# Side-chain swaps in an antibody Fv against an Rrf2-family regulator

The starting design is an antibody Fv set against a transcriptional regulator of the Rrf2 family from the Terrabacteria group, possibly one domain of the protein. All structures and binding effects described here are computed, not measured, and may be mistaken.

Target sequence: MTSELTVAIHAAVYLAHKNAPQSSDELAVNICTHPVRVRKIMAALCRAGIAVSQEGSEGGYRLCRSPQAITLRQIAEALNVALVESKWQSGDPEMSCLVASGMAREMDKIYRSLNEQCLESLDRLTLWDLLQDLFISQPENIIMKKKEELIHENLR

Starting design: VH: QVQLQQSGPGLVKPSQTLSLTCGISGDSVSNSYAEWNWLRQSPSRGLEWLGRTSYKLYWRNDYAVSMKSRITINPDTSRNQFSLQLNSVTPEDTAVYYCARVLGAGGEDGPGAFDVWGRGTLVTVSS VL: QSVLTQPPSASGTPGQRVTISCSGSSSNIGRFDVNWYQQVPGKPPKLLIYYNDERPSGVSDRFSGSKSGTSASLAISGLQSEDEADYYCEAPDLELAQEVFGGGTKLTVL

Here is the predicted structure of the unmutated complex.
Amino acid sequence: MTSELTVAIHAAVYLAHKNAPQSSDELAVNICTHPVRVRKIMAALCRAGIAVSQEGSEGGYRLCRSPQAITLRQIAEALNVALVESKWQSGDPEMSCLVASGMAREMDKIYRSLNEQCLESLDRLTLWDLLQDLFISQPENIIMKKKEELIHENLR
Amino acid sequence: QVQLQQSGPGLVKPSQTLSLTCGISGDSVSNSYAEWNWLRQSPSRGLEWLGRTSYKLYWRNDYAVSMKSRITINPDTSRNQFSLQLNSVTPEDTAVYYCARVLGAGGEDGPGAFDVWGRGTLVTVSS
Amino acid sequence: QSVLTQPPSASGTPGQRVTISCSGSSSNIGRFDVNWYQQVPGKPPKLLIYYNDERPSGVSDRFSGSKSGTSASLAISGLQSEDEADYYCEAPDLELAQEVFGGGTKLTVL
């Protein structure tokens, strides 16, 4: 799992929550990362048709699909990142031993299979699933905040 | 074709527990593209969503805020069914109760809406 | 007192076009897709429209849905006597963290 996927999912959930354009600076504050990193990741989501950007003082990023229609798989694929991988290859293709010359290819088959299983799992979760889980765990906090706001209004 | 068979008592005394079961044929309660819901309908309140159970990465339950303190929904994979328990019922809980499937929330496998419904069970809460 | 507001009744004559409104807020229709259900008396609801404007297999193209802002609309063209039923809109609501329904509209075919 890469931190790019975490930033992308967090950004997408925050955009779904705000339901209004958000700048890379606003996203970076909520995610606790650098705006340049956010812009790179949001460019990938825009290329995939998950988000759209607008220029100007009232611009920013917004989602262009409903949160219940955006899966975590779609986000992972937009980033084109491997979830399970190894940069190092064992053995040496020039060796005469079939184990030494062939195992890197067998491991590549295993990694491709594991990545597809991860993507299949991510395909079952939507941004709405994440939002719902967040808001279910905090309903009493929201109620307390709304009661506090009503008390202040009624006092003046 | 997917079908939902509801069972359970139609009369419950106040303060007791309402208990219903929904059997599934043609699909699995552990189908990770499906969500298994309970709803109810009364003349005074119309259709109300009560909650759901689903298996995504793990089993999760989601409940209506108004029901959260009294409701439990349990999957049963061995019997391919899911149940509703509503504690401490009052006459205001009198309604027709439905189980229903949502298929394809996210992705392309279905409408992301309540596409299969049980026939309904009238539950009366009365002394 | 439904979270989504529908007119309690609507009527039309055979062959007419009828619309049924569903009014919500930025917490529901303003950020989520809307579904519609038809309920004939004595039967469970039946899915009619999903994802704002899509029809399941077997639903006549006389039924259409639309959404604008925080409101949705169901349209029935070429009204027929068998269209007499109750109609419900439905969507997720973020602040309530649950599914919400309209109060329903009883459609009468005159």

Residues are numbered sequentially along each chain, not by an antibody convention. The heavy chain lies along the target's Ser121 to Asp129 stretch, where heavy-chain Lys56 forms a salt bridge with Asp129. The light chain covers the target's Asn19, Ser66 to Gln68, Trp128, Phe135 and Ile136. Each mutant is built on and compared with the working design, the best one up to that point.

## Heavy-chain p.Gly112Asn

With p.Gly112Asn in CDR-H3, the Fv is expected to be a stronger binder. The glycine has no lasting contact with the target, whereas asparagine rests against the target's Gln68 and hydrogen bonds to its backbone. Heavy-chain Ala105 also settles onto the target's Ala69. A short amide side chain suits an accessible backbone group and plausibly steadies the loop. This mutant becomes the working design.

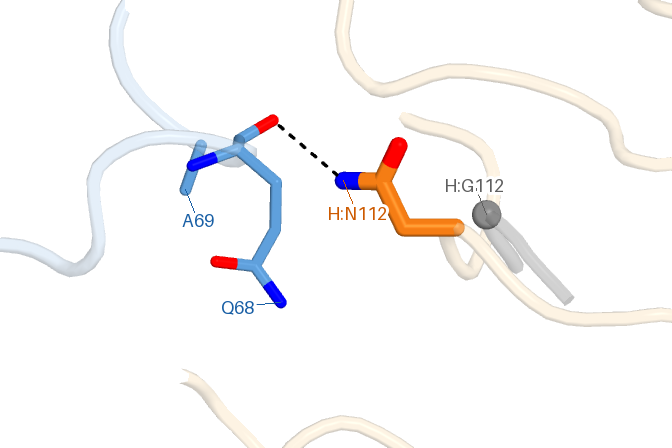
Heavy-chain p.Gly112Asn beside target Gln68 and Ala69, with the old side chain in gray, the new one in orange and target residues in blue. These views use one predicted model apiece and draw its polar contacts as dashes; the text goes by what most predictions agree on, which may be fewer bonds.

## Light-chain p.Asp33Leu

The CDR-L1 swap p.Asp33Leu is predicted to be harmless but brings no gain. Aspartate hydrogen bonds to the target's Ser66; leucine instead lies against Ser66 and Gln68 and bonds to Gln68 through its backbone. Light-chain Pro92 gains contact with that glutamine, while heavy-chain Ala105 and Asn112 lose their packing. The gains and losses appear to cancel, and Asp33 stays.

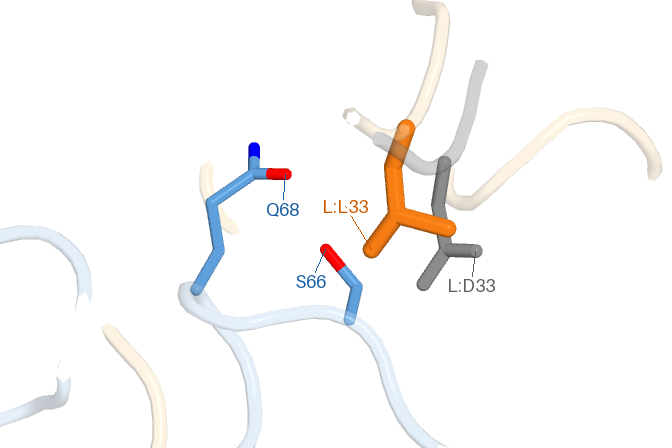
Light-chain p.Asp33Leu with target Ser66 and Gln68.

## Heavy-chain p.Arg52Asn + p.Leu57Tyr

The CDR-H2 pair p.Arg52Asn + p.Leu57Tyr underperforms in silico. Arg52 hydrogen bonds to the target's Gln132, which the shorter asparagine does not reach. Leu57 sits against both Ser121 and Leu125 of the target, but tyrosine keeps only Leu125. Either loss could be responsible, and neither swap is kept.

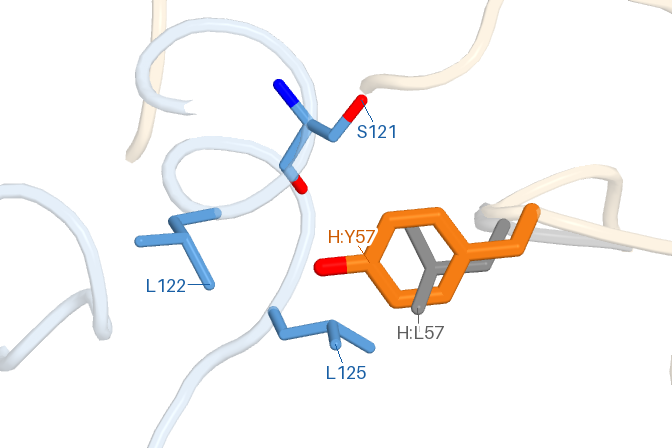
Heavy-chain p.Leu57Tyr with target Ser121, Leu122 and Leu125.

## Heavy-chain p.Arg52His + p.Ala105Glu

The modelled interaction gets weaker with p.Arg52His + p.Ala105Glu. Histidine only grazes the target's Gln132, so the arginine's hydrogen bond is gone. In CDR-H3, glutamate retains alanine's contact with the target's Ala69 but brings a charge that finds no partner. A new salt bridge from heavy-chain Arg60 to the target's Asp133 does not compensate. Both replacements of Arg52 suggest that its reach matters, though neither is tested alone. The pair is dropped.

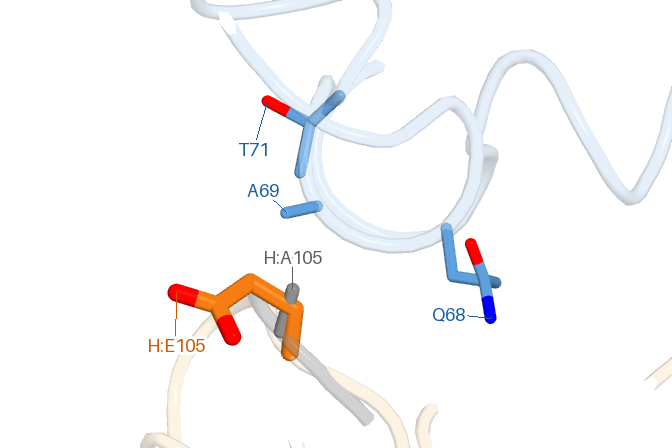
Heavy-chain p.Ala105Glu with target Gln68, Ala69 and Thr71.

## Light-chain p.Arg31Ile + p.Ala97Leu

The mutant carrying p.Arg31Ile + p.Ala97Leu outperforms the working design in silico. In CDR-L1, isoleucine gives up arginine's hydrogen bond to the backbone of the target's His17, keeps the contact with Asn19 and adds Pro67. In CDR-L3, leucine preserves alanine's contacts with the target's Phe135 and Ile136 and its backbone bond to Gln132, and extends to Trp128.

Light-chain Ser26 and Leu94 now engage the target's Asn19, while light-chain Gly30 and Asp33 lose hydrogen bonds. Fuller coverage of nonpolar surface probably outweighs the lost polar contacts, although the two swaps cannot be credited separately. Both are carried forward.

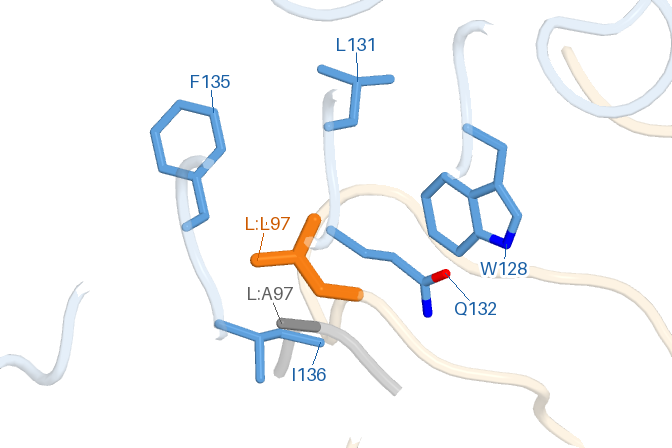
Light-chain p.Ala97Leu with target Trp128, Leu131, Gln132, Phe135 and Ile136.

## Heavy-chain p.Tyr58Gly + light-chain p.Phe32Val

Combining heavy-chain p.Tyr58Gly with light-chain p.Phe32Val gives what is expected to be a much weaker binder. Phe32 spans the target's Pro67, Gln68 and Trp128, whereas the smaller valine meets only Ser66. Neighbouring light-chain Ile31 also loses its hold on Pro67. Tyr58 merely brushes the target's Asp133, and glycine makes no lasting contact. The missing phenyl ring is the more visible explanation, but a glycine could also loosen CDR-H2. Both swaps are discarded.

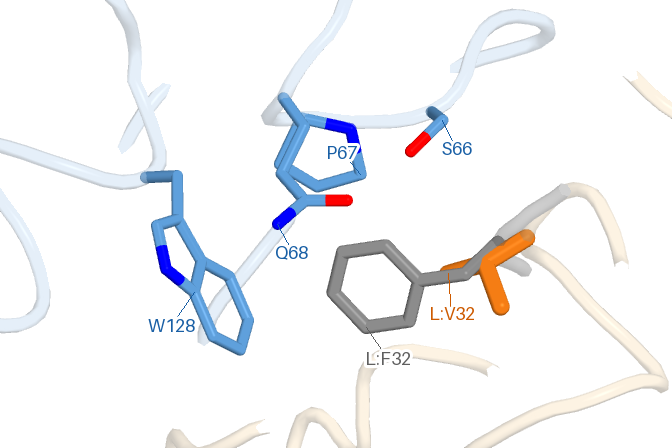
Light-chain p.Phe32Val with target Ser66, Pro67, Gln68 and Trp128.

## Light-chain p.Pro92Asn

On its own, p.Pro92Asn in CDR-L3 is predicted to be harmful. Asparagine keeps proline's contact with the target's Trp128 and adds a hydrogen bond to Gln68, so the contacts do not explain the result. Proline may hold the loop in shape or offer the tryptophan a better nonpolar face. It is retained.

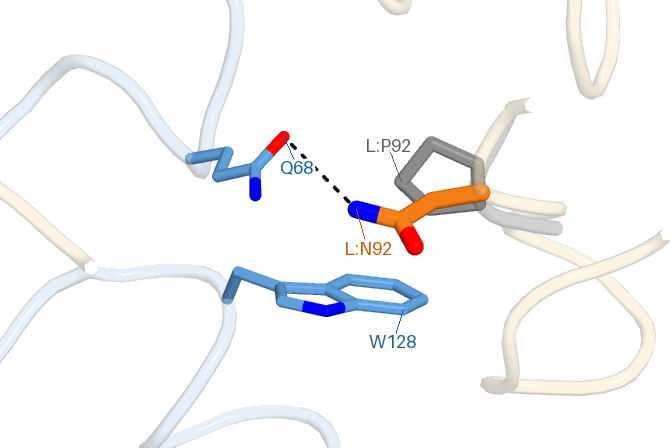
Light-chain p.Pro92Asn with target Gln68 and Trp128.

## Heavy-chain p.Gly106Leu

The single CDR-H3 swap p.Gly106Leu makes the modelled interaction far weaker. Glycine lies in faint contact with the target's Thr71 and Asp123. Leucine presses against Thr71, but three contacts nearby disappear: heavy-chain Ala105 leaves the target's Ala69, Gly107 loses its backbone bond to Asp123, and Asn112 loses its bond to the Gln68 backbone. The loop seems to need glycine's small size or backbone freedom to seat itself. Gly106 remains.

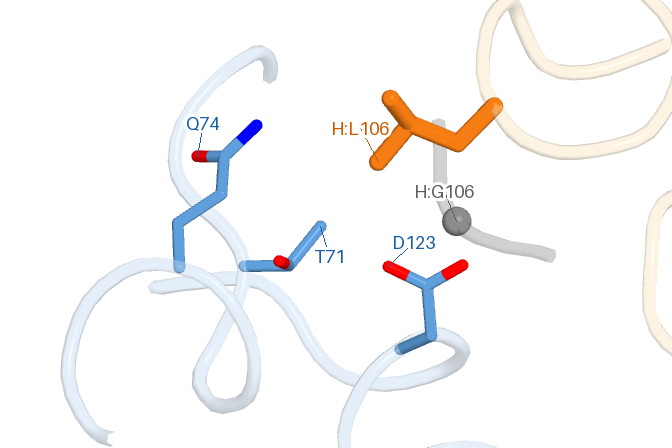
Heavy-chain p.Gly106Leu with target Thr71, Gln74 and Asp123.

## Heavy-chain p.Ser32Gly + p.Pro111Thr

Together, p.Ser32Gly + p.Pro111Thr are predicted to be helpful. In CDR-H1, serine rests on the target's Arg124, which glycine hardly meets. In CDR-H3, neither proline nor threonine at position 111 has a lasting target contact. The only gain is that heavy-chain Lys56 packs against the target's Asp129 again. These contacts explain little, and the benefit may come from how the loops settle. Both swaps enter the working design.

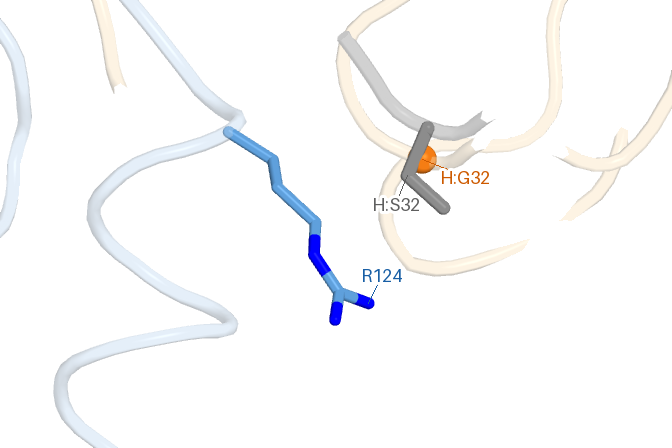
Heavy-chain p.Ser32Gly with target Arg124.

## Heavy-chain p.Asn61Gln + p.Gly106Lys

The mutant with p.Asn61Gln + p.Gly106Lys is expected to be a weaker binder. Position 61 in CDR-H2 stays clear of the target with either amide. Lysine loses glycine's light touch on the target's Thr71 and Asp123 and forms no salt bridge with the aspartate. Heavy-chain Ala105 again lifts off the target's Ala69, which points to position 106 as the likelier cause. The working design is unchanged.

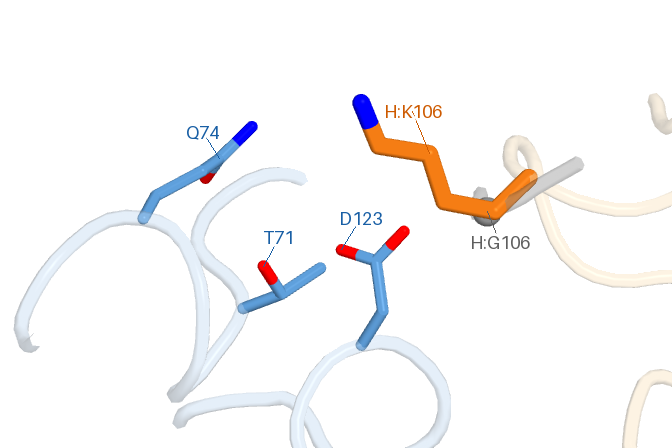
Heavy-chain p.Gly106Lys with target Thr71, Gln74 and Asp123, the old binder laid onto the new pose.

## Heavy-chain p.Asn61Arg + light-chain p.Ser26Asn

Heavy-chain p.Asn61Arg + light-chain p.Ser26Asn leaves the modelled interaction about the same. Arginine at 61, like asparagine, finds no steady partner on the target. Position 26 in CDR-L1 bonds to the target's Asn19 through its backbone, which serine and asparagine can do equally well. Neither swap is adopted.

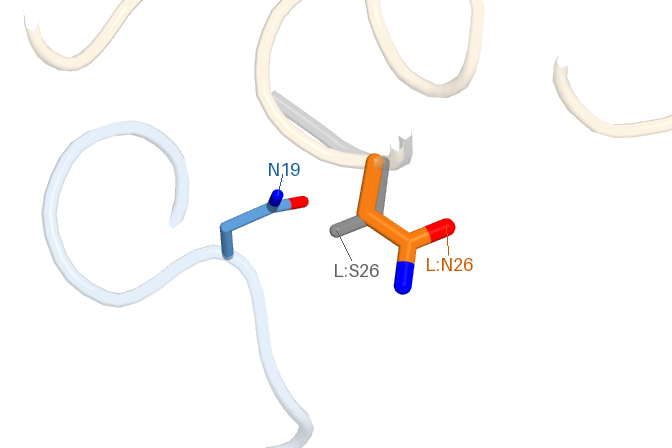
Light-chain p.Ser26Asn with target Asn19, the old binder laid onto the new pose.

## Heavy-chain p.Gly106His + light-chain p.Glu99Tyr

In silico, heavy-chain p.Gly106His + light-chain p.Glu99Tyr underperforms. Histidine keeps only glycine's faint contact with the target's Asp123, and tyrosine in CDR-L3 skims Gln68 and Trp128 much as glutamate does. Heavy-chain Ala105 loses the target's Ala69, and light-chain Leu97 loses Trp128. New polar contacts, including a salt bridge from heavy-chain Arg52 to the target's Asp129, do not offset this. Either bulky ring could be disturbing its neighbours, and both are set aside.

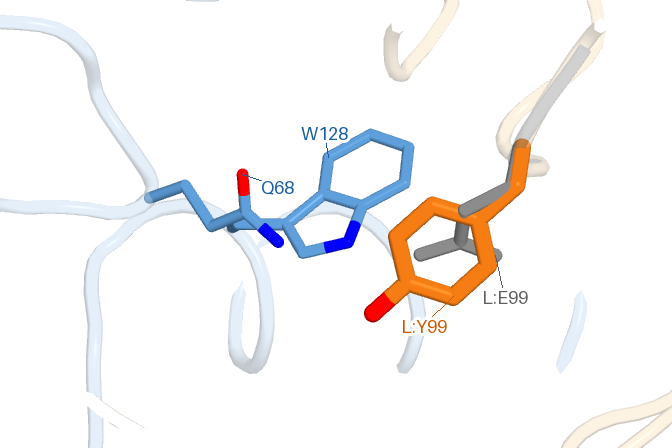
Light-chain p.Glu99Tyr with target Gln68 and Trp128.

## Heavy-chain p.Gly32Leu + p.Gly106Asp

The pair p.Gly32Leu + p.Gly106Asp is predicted to be very harmful. Leucine makes fuller contact with the target's Arg124 than glycine does. Aspartate, however, turns a faint contact into a close approach of like charges at the target's Asp123. Heavy-chain Ala105 loses its packing and Asn112 its hydrogen bond. Repulsion may compound the cost of a side chain at 106, though the leucine's share is unknown. Both glycines stay.

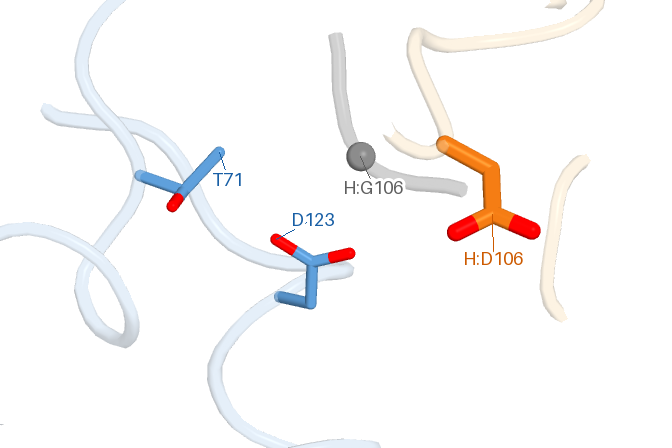
Heavy-chain p.Gly106Asp with target Thr71 and Asp123.

## Heavy-chain p.Gly32Arg + p.Gly106Thr

With p.Gly32Arg + p.Gly106Thr, the modelled interaction gets weaker. Both residues touch the target more than the glycines they replace. Arginine lies against the target's Arg124, bringing two positive charges together, while threonine packs against Asp123 and hydrogen bonds to its backbone. Heavy-chain Ala105 once more leaves the target's Ala69. Repulsion, a displaced loop or both could account for the outcome, and the pair is not kept.

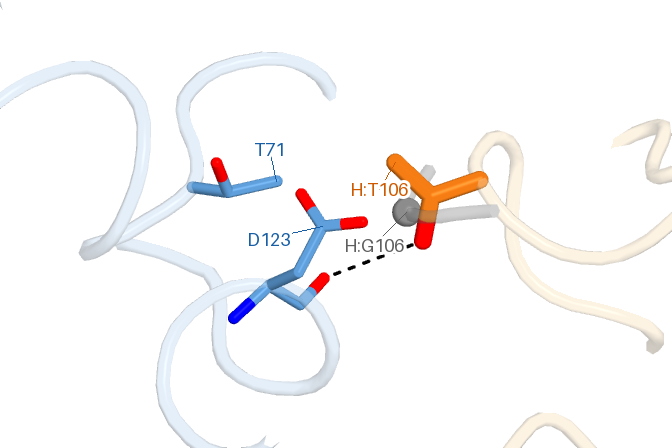
Heavy-chain p.Gly106Thr with target Thr71 and Asp123.

## The resulting design

The best design overall carries heavy-chain p.Ser32Gly + p.Pro111Thr + p.Gly112Asn and light-chain p.Arg31Ile + p.Ala97Leu. It is expected to be a much stronger binder than the starting Fv, and its interface is modelled with confidence.

Final design: VH: QVQLQQSGPGLVKPSQTLSLTCGISGDSVSNGYAEWNWLRQSPSRGLEWLGRTSYKLYWRNDYAVSMKSRITINPDTSRNQFSLQLNSVTPEDTAVYYCARVLGAGGEDGTNAFDVWGRGTLVTVSS VL: QSVLTQPPSASGTPGQRVTISCSGSSSNIGIFDVNWYQQVPGKPPKLLIYYNDERPSGVSDRFSGSKSGTSASLAISGLQSEDEADYYCEAPDLELLQEVFGGGTKLTVL

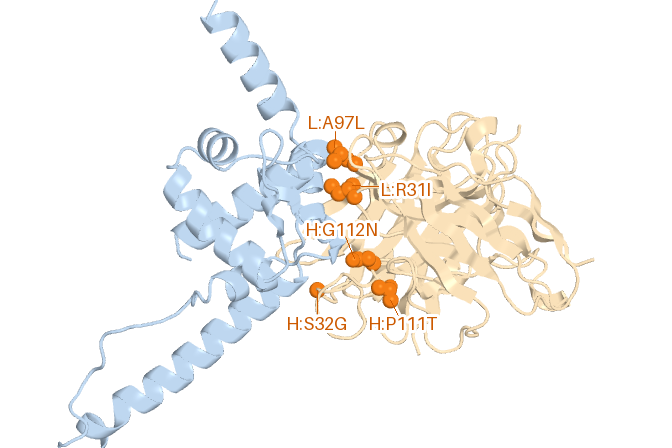
The whole final complex, with the target in pale blue, the binder in pale orange and the side chains that differ from the start as orange spheres.

## What this target wants from a binder

The predictions favor nonpolar light-chain residues over the target's Pro67, Trp128, Phe135 and Ile136: isoleucine at 31, an aromatic ring at 32, proline at 92 and leucine at 97. On the heavy chain, they favor a short amide at 112 for the backbone of the target's Gln68, a long hydrogen-bond donor at 52 for Gln132, and leucine at 57 against Ser121 and Leu125. Heavy-chain Lys56 pairs with the target's Asp129 in the best design, although it is never varied. Support is firmest for Asn112 and Pro92, whose positions are tested singly.

Heavy-chain position 106 is best left as glycine. Every mutant with a side chain there is predicted to bind less well, and each loses the contact between heavy-chain Ala105 and the target's Ala69. The models also argue against placing an acid beside the target's Asp123 or a base beside its Arg124. Light-chain 26 and 33 and heavy-chain 61 appear more tolerant. Across the site, an added hydrogen bond or salt bridge does not ensure a predicted gain, and keeping the loops seated seems to matter more.